Redesigning a nanobody against an ABM domain-containing protein

The target was an ABM domain-containing protein from Bacteroidota.

Target sequence: MITRIVKVKLKPESHSEFSNYIHHFVKEVRSFKNNHHADCFADLEENSDYHIYTIWNTEGALNKFLKSELNLEFKQKLNNWTVRPYSAWTVENIK

Starting nanobody, numbered sequentially along the chain: QVQLVESGGGLVQPGRSLRLSCAASGYTVEYNSNAWYRQAPGKQRELVASIYANDNTDYADSVKGRFTISRDNGKNTVYLQMNSLKPEDTAVYYCNVRGTSYWGQGTQVTVSS

Co-folded model of the target and the binder:
């Protein structure tokens, strides 16, 4: 399993817009080929921090999603909602 | 630059068929989920059909069994086959890349005697 993790810190005024968007976004991601799961989590320790996880059967599936218009627009929207550039990691389950 | 161009609309009698096309450029239809919406005068835009990136399809109850969404990845085009058309299907039909702000300009479908 390949996991893409995106961490953001939202501007105070962007929480409502982000919340509405991200619910639809994760549902759309779950309809992509070879997606295992997608979800967004609020950080319990750092206020305004959110973690978006997407889980894929293969790197190829993730790479196709990363080229999708859904993801490209997601990245553009994040630039407008965050106090600084988002962080991202691509990781694999320990075998 | 993403562009969606609808075609195939027109005036038809009830019970007839139309096929709508959404020619896409600037993105790959295969790697996205795509949808058809419609908007009748004085009504809100409503979802008609979706074809998802995993090839699953979904339909509004009002068109289920009459309409079929499909795509041709080689032509980078999404289709809506509309059979057994009714007057209540009269609307402007729009194609959309699901979850994005990318919409076509629409094509008019009018079903009237």
């Amino acid at each position: 399993m390949i996991t893409r993790i995106v961490k953001v810190k939202l501007k105070p005024e962007s929480h409502s817009e982000f919340s509405n968007y991200i619910h639809h976004f994760v549902k759309e991601v779950r309809s992509f080929k070879n997606n295992h799961h997608a979800d967004c989590f609020a950080d319990l320790e750092e206020n305004s921090d959110y973690h978006i996880y997407t889980i894929w059967n293969t790197e190829g599936a993730l790479n196709k999603f990363l080229k999708s218009e859904l993801n490209l627009e997601f990245k553009q929207k994040l630039n407008n909602w965050t106090v600084r550039p988002y962080s991202a990691w691509t990781v694999e389950n320990i075998k | 630059q993403v562009q969606l161009v609808e075609s195939g609309g027109g005036l038809v009698q009830p019970g007839r068929s139309l096929r709508l096309s959404c020619a896409a450029s600037g993105y790959t239809v295969e790697y996205n989920s795509n949808a058809w919406y419609r908007q009748a005068p004085g009504k809100q835009r409503e979802l008609v059909a979706s074809i998802y990136a995993n090839d699953n399809t979904d339909y509004a109850d009002s068109v289920k069994g009459r309409f079929t969404i499909s795509r041709d990845n080689g032509k980078n085009t999404v289709y809506l086959q509309m059979n057994s058309l009714k007057p209540e299907d009269t609307a402007v039909y729009y194609c959309n890349v699901r979850g994005t702000s990318y919409w076509g300009q629409g094509t008019q479908v009018t079903v009237s005697s």

All structures and outcomes here were predicted computationally, and none was tested in the lab.

The first candidate was Tyr27Lys + Gly99Lys, and its predicted affinity fell far below that of the parent sequence, the best design so far. The binder's Tyr27, in CDR1, had rested against the target's Glu69, while Gly99, in CDR3, had only grazed the target's Glu28, Leu70 and Glu73. Lysines might seem natural partners for those glutamates, but the candidate could not be placed reliably on the target, so there were no new contacts to read. The parent was kept.

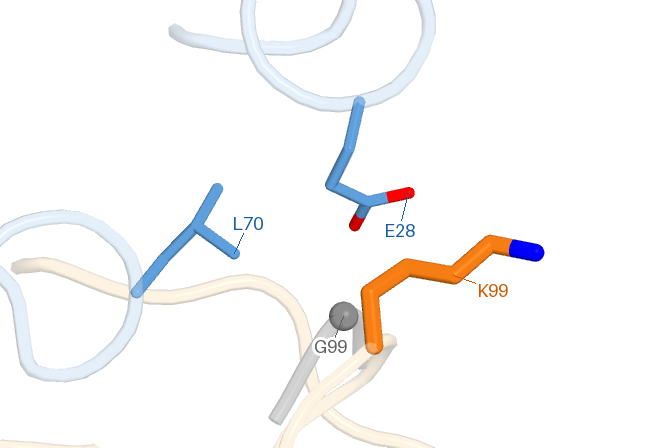
Gly99Lys beside the target's Glu28 and Leu70, with the old side chain in gray, the new one in orange and target residues in blue. Dashes in these pictures mark polar contacts in a single prediction; some don't hold up in repeat predictions, and the text doesn't count them.

Gly26Glu + Tyr31Met pushed predicted binding sharply downward. In the parent's CDR1, Gly26 had brushed the target's Glu69 and Tyr31 had leaned on the target's Lys64. The new complex was too uncertain to interpret. A glutamate near Glu69 may have been repelled, or methionine may have been a poor substitute for a flat ring lying along a lysine.

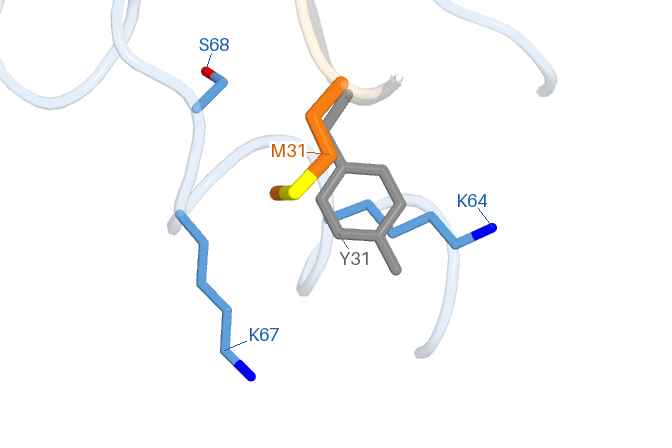
Tyr31Met with the target's Lys64, Lys67 and Ser68.

Thr100Ser + Ser101Arg, both in CDR3, was expected to lower affinity greatly. The binder's Thr100 had sat against the target's Glu69, and Ser101 had hydrogen-bonded to the target's Glu73 through both backbone and side chain. No dependable binding mode emerged. Serine lacks threonine's methyl group, and arginine, despite its complementary charge, may have been too long to reproduce serine's close-range bond.

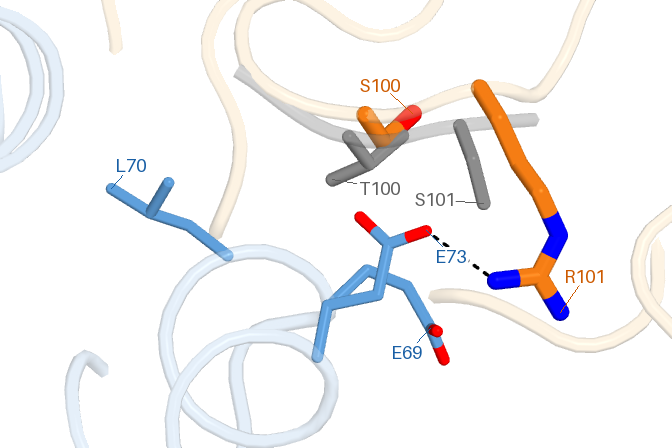
Thr100Ser and Ser101Arg near the target's Glu69, Leu70 and Glu73.

It seemed that Asn32Tyr + Ala53Glu left predicted affinity much lower. Asn32, in the binder's CDR1, had nestled against the target's Ser68 and Glu69 and hydrogen-bonded to the Glu69 backbone. Ala53, in CDR2, had touched the target's loop residue Phe32. The candidate's position was unresolved, perhaps because a bulky ring displaced a well-fitted amide, or because a charge landed beside a hydrophobic ring.

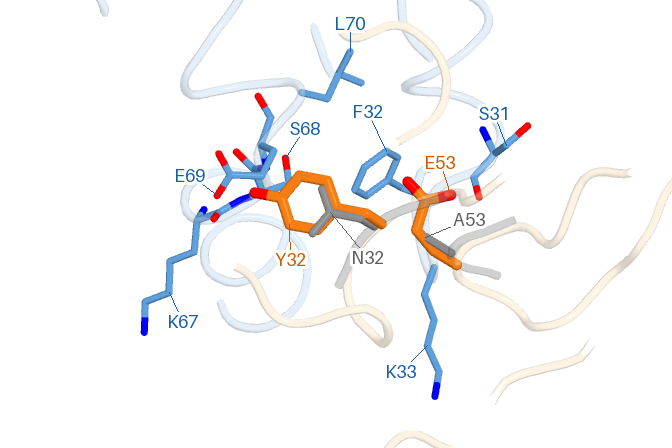
Asn32Tyr and Ala53Glu overlaid on the parent's pose, with the target's Phe32, Ser68 and Glu69 among the residues drawn.

For Tyr31Thr + Ser101Glu, modelled binding deteriorated badly relative to the parent sequence, and no trustworthy arrangement was found. Threonine offered much less surface than the tyrosine that had met the target's Lys64. Glutamate put a negative charge where serine had bonded to the target's Glu73. Since both charges had now fared poorly at binder position 101, size may have mattered as well, though each came with a second replacement.

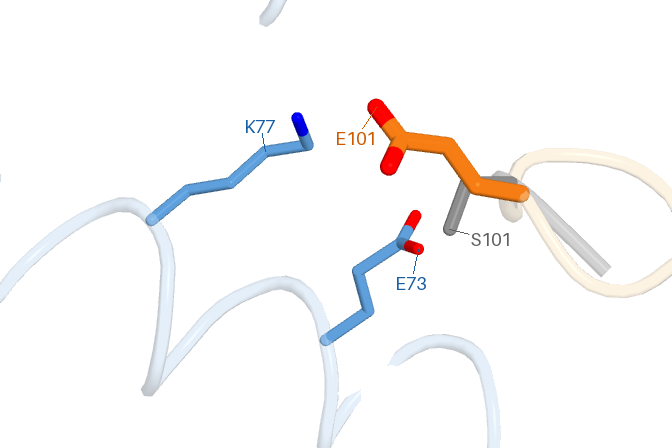
Ser101Glu beside the target's Glu73 and Lys77.

Predicted affinity following Tyr27Arg + Ser101Arg decreased steeply. The original binder residues had met the target's Glu69 and Glu73, respectively, so on paper each arginine had a salt bridge available. Yet the two proteins found no convincing fit. A glutamate's side chain also has a short hydrocarbon stretch, and Tyr27 may have been using that surface in a way a flexible, charged residue could not.

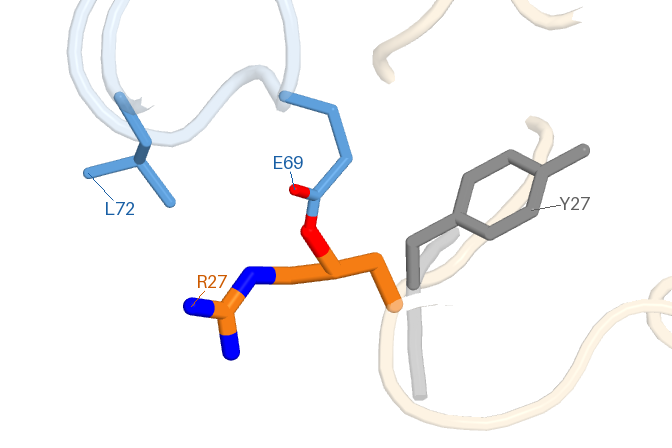
Tyr27Arg next to the target's Glu69 and Leu72.

Tyr52Phe + Ala53Val, two neighbors in CDR2, drove computed binding far downward. The binder's Tyr52 had lain against the target's Ser31, and Ala53 against the target's Phe32. These were modest changes, one removing a hydroxyl and the other adding two methyl groups, but the placement became unreliable. Branched valine may have crowded Phe32, although this pair alone could not show which replacement was responsible.

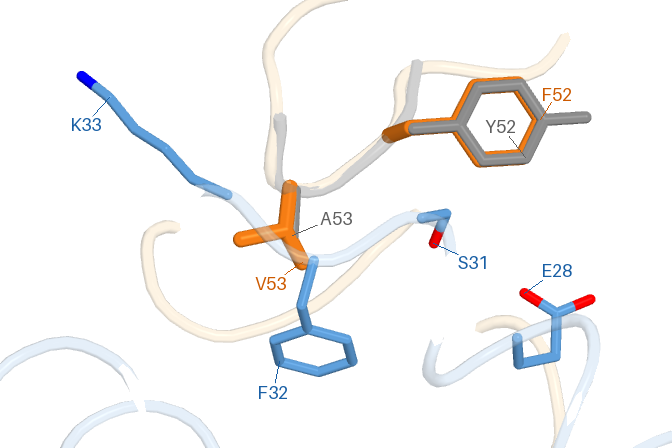
Tyr52Phe and Ala53Val with the target's Glu28, Ser31, Phe32 and Lys33.

Gly26Arg + Thr100Ile was expected to weaken binding severely. Both binder positions had bordered the target's Glu69, the glycine only lightly, and the candidate gave no usable picture of what replaced those contacts. Isoleucine kept threonine's branching but was larger and had no hydroxyl. Glycine can adopt backbone angles that other residues resist, which might explain why neither charge had helped at position 26.

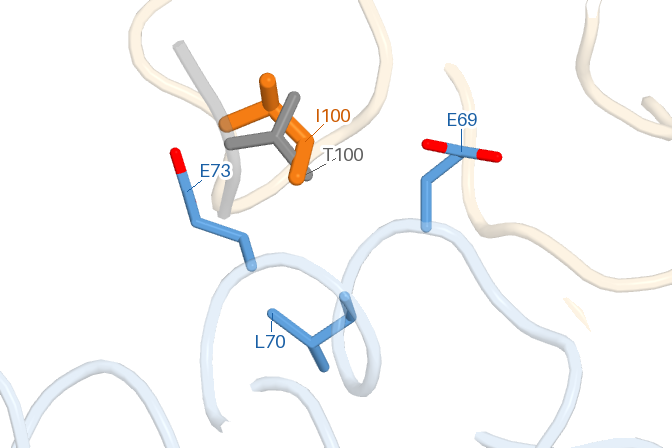
Thr100Ile near the target's Glu69, Leu70 and Glu73.

With Tyr27Asp + Ser101Arg, predicted affinity appeared to end up far lower, and the binding geometry was again uncertain. Aspartate traded the ring that had covered the target's Glu69 for a like charge, while arginine removed the hydroxyl that had bonded to the target's Glu73. Ser101Arg had now done poorly with three different partners, making it a reasonable suspect, though it was never tried alone.

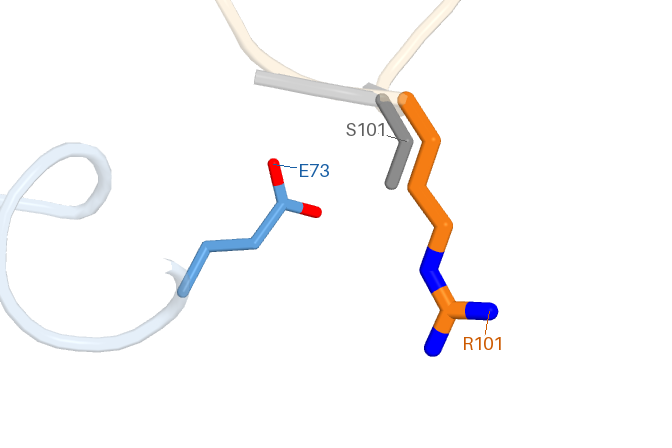
Ser101Arg overlaid on the parent's pose beside the target's Glu73.

In the case of Arg98Asn + Thr100Arg, predicted binding worsened greatly. Arg98, in the binder's CDR3, had lain along the target's Glu28 and formed a salt bridge with it, which short, neutral asparagine could not do. The candidate had no well-defined position on the target. Moving the positive charge to position 100, where threonine had touched the target's Glu69, apparently did not compensate.

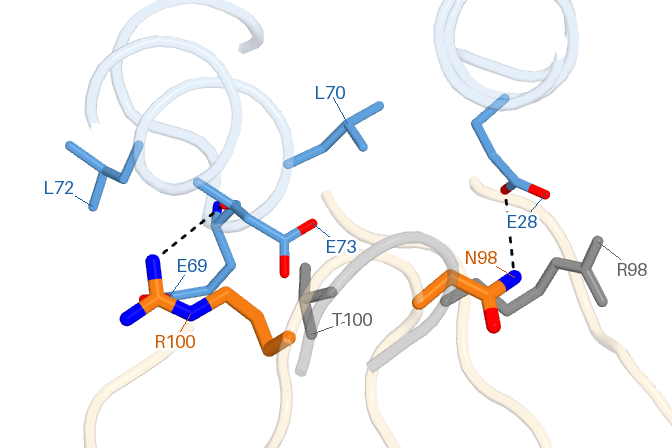
Arg98Asn and Thr100Arg among target residues including Glu28, Glu69 and Glu73.

Modelled affinity after Tyr31Met + Asn54Ser dropped a long way. Asn54, in the binder's CDR2, had fitted against the target's Ser31 and hydrogen-bonded to its backbone through both main chain and side chain. Serine could in principle keep the main-chain bond but might fall short of the other, and methionine again removed the ring beside the target's Lys64. The predicted complex was too doubtful to settle either point.

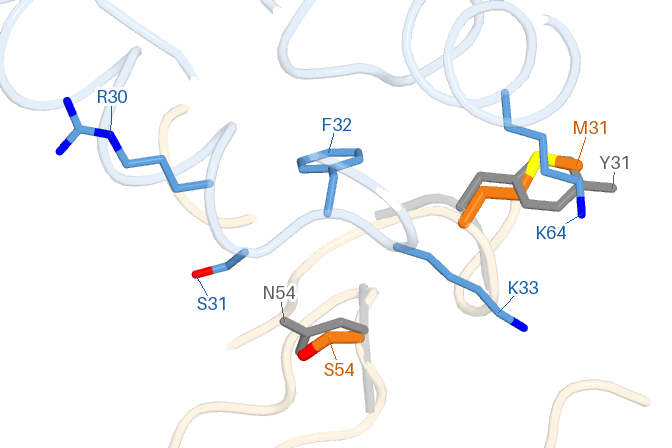
Tyr31Met and Asn54Ser overlaid on the parent's pose, with the target's Ser31, Lys33 and Lys64 among the residues drawn.

Arg98Leu + Thr100Ser sent predicted binding steeply down, leaving no credible docked arrangement. Leucine could mimic the hydrocarbon part of the binder's arginine but not its salt bridge to the target's Glu28, and serine offered the target's Glu69 less surface than threonine had. Like the asparagine candidate, this one was consistent with a need for positive charge at position 98.

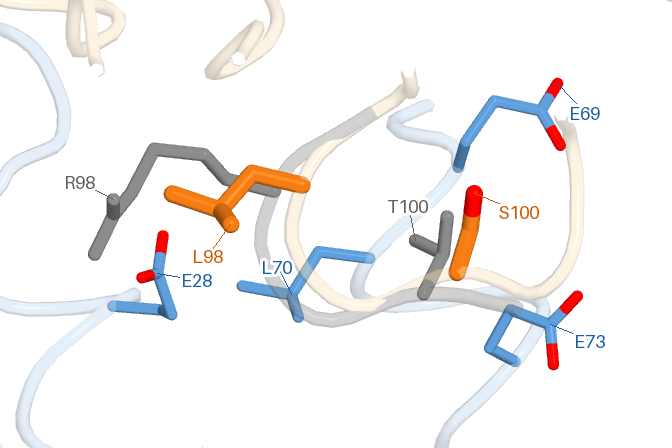
Arg98Leu and Thr100Ser with the target's Glu28, Glu69, Leu70 and Glu73.

Val97His + Gly99Tyr was expected to reduce affinity by a wide margin. These CDR3 positions had made only glancing contacts, Val97 with the target's Glu69 and Gly99 with the target's Glu28, Leu70 and Glu73. Larger residues might have filled the gaps, but the candidate did not dock with any certainty. One or both rigid rings may have been the wrong shape for the available space.

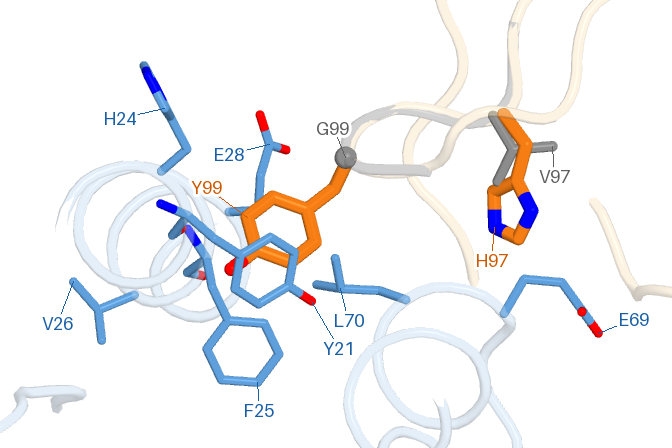
Gly99Tyr and Val97His overlaid on the parent's pose, with target residues including Tyr21, His24, Phe25, Glu69 and Leu70.

Gly99Trp + Ser101Asn seemed to leave computed affinity much lower. Tryptophan put the largest side chain where the binder's glycine had skimmed the target's Glu28, Leu70 and Glu73. Asparagine could still donate a hydrogen bond to Glu73, but with a different reach from serine. With no reliable structure, crowding at position 99 and a disturbed bond at position 101 both remained plausible.

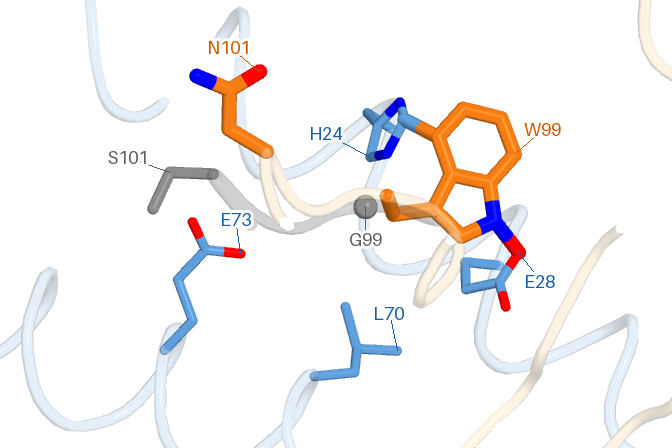
Gly99Trp and Ser101Asn near the target's His24, Glu28, Leu70 and Glu73.

For Tyr27Asn + Tyr31Phe, predicted binding declined heavily against the parent sequence, and the interface could not be pinned down. Phenylalanine kept the ring that had met the target's Lys64, whereas asparagine gave up the one on the target's Glu69. Positive, negative and neutral polar residues at binder position 27 had all appeared in poor candidates, hinting that the ring mattered. A role for the Tyr31 hydroxyl could not be excluded.

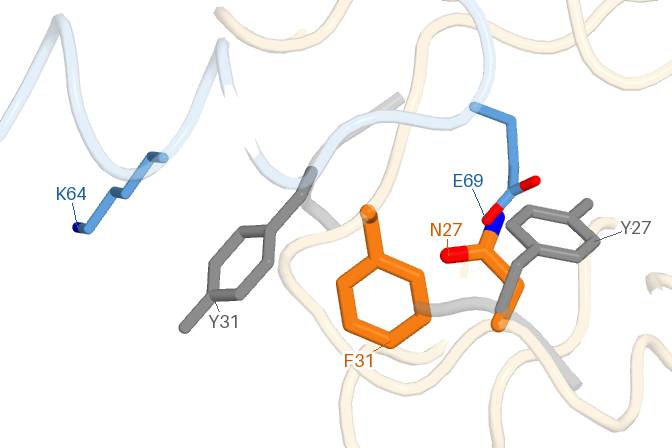
Tyr27Asn and Tyr31Phe overlaid on the parent's pose, with the target's Lys64 and Glu69.

Expected affinity following Tyr52Asn + Ser101Tyr decreased drastically. The binder lost the ring that had rested on the target's Ser31 and gained one where a small serine had bonded to the target's Glu73. Its placement was again ambiguous. Tyrosine has a hydroxyl too, but holds it much farther from the backbone, so it was probably a poor stand-in for serine.

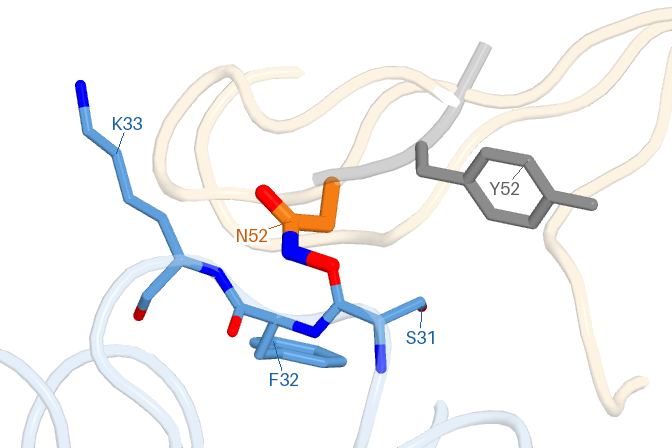
Tyr52Asn beside the target's Ser31, Phe32 and Lys33.

Arg98Tyr + Ser101Gly pushed modelled binding far down. Tyrosine could not make the salt bridge to the target's Glu28, and glycine had no side chain to bond with the target's Glu73. No stable picture of the complex resulted. Glycine could hardly have crowded anything, so if position 101 contributed, the missing hydroxyl or a looser CDR3 was the likelier cause.

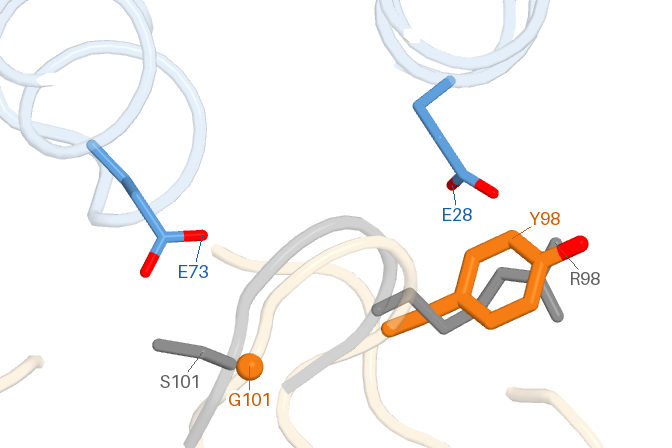
Arg98Tyr and Ser101Gly overlaid on the parent's pose, with the target's Glu28 and Glu73.

Thr28Ile + Gly99Leu was expected to raise affinity for the target. The binder's position 28, in CDR1, made no consistent contact before or after. At position 99, where glycine had hardly reached the target, leucine settled against the target's helical residues His24, Phe25, Glu28 and Leu70. It plausibly filled a partly hydrophobic hollow that suited a medium aliphatic side chain better than charged lysine or the large rings of tyrosine and tryptophan. The isoleucine could still have contributed indirectly, and both replacements went into the new parent sequence.

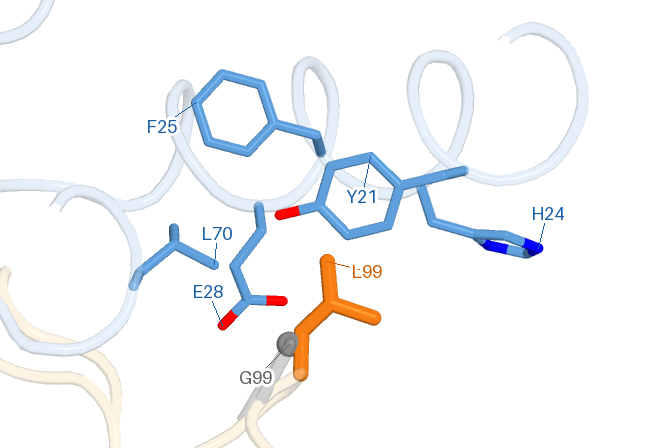
Gly99Leu with the target's Tyr21, His24, Phe25, Glu28 and Leu70.

It seemed that Asn34His + Tyr52Phe left predicted affinity higher than in that new parent. The binder's position 34, in CDR1, had no lasting contact with the target as either residue, and Phe52 lay against the target's Ser31 just as the tyrosine had. The contacts therefore did not explain the gain. Tyr52Phe had earlier done badly alongside Ala53Val, which cast suspicion on the valine, although the parent had since changed. Both replacements were kept.

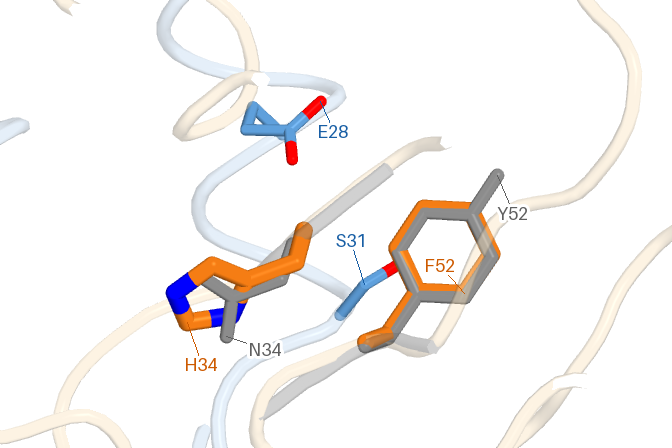
Asn34His and Tyr52Phe with the target's Glu28 and Ser31.

That candidate was the best overall, carrying Thr28Ile + Asn34His + Tyr52Phe + Gly99Leu. It was predicted to bind far better than the starting nanobody, with a confidently modelled interface.

Final sequence: QVQLVESGGGLVQPGRSLRLSCAASGYIVEYNSHAWYRQAPGKQRELVASIFANDNTDYADSVKGRFTISRDNGKNTVYLQMNSLKPEDTAVYYCNVRLTSYWGQGTQVTVSS

In this complex, the binder's Leu99 also reached the target's Tyr21. Some unchanged binder residues had additional contacts too: Glu30 formed a salt bridge with the target's Lys64, Tyr31 touched the target's Lys67, and Asn54 touched the target's Lys33.

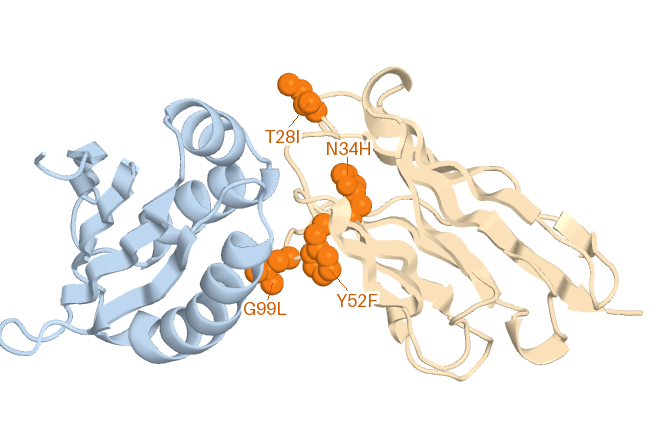
The whole final complex, with the target in pale blue, the binder in pale orange and side chains that differ from the start as orange spheres.

Taken together, the predictions favored a CDR3 with a medium hydrophobic side chain, leucine, at position 99, facing the target's Tyr21, His24, Phe25 and Leu70. Around it they favored Arg98 for the salt bridge to the target's Glu28, and a small hydroxyl-bearing Ser101 for hydrogen bonds to the target's Glu73. The target's Glu69 was best met by the binder's uncharged Tyr27, Asn32, Thr100 and Tyr102, with Asn32 bonding to its backbone. Near the target's Lys64, the preferred design had Tyr31 and an acidic Glu30. Along the target's Ser31 to Lys33, it had an aromatic ring at position 52, a small alanine at 53 and a hydrogen-bonding asparagine at 54.

The predictions argued against adding lysine or arginine merely because a target glutamate was nearby, putting large rings at binder position 99, enlarging Ala53, or giving up Tyr27, Arg98 or Ser101. Because every replacement was tried in a pair, these were trends and not verdicts on single residues. What they favored overall was keeping the existing polar contacts and filling the space beside them with a side chain of matching size and character.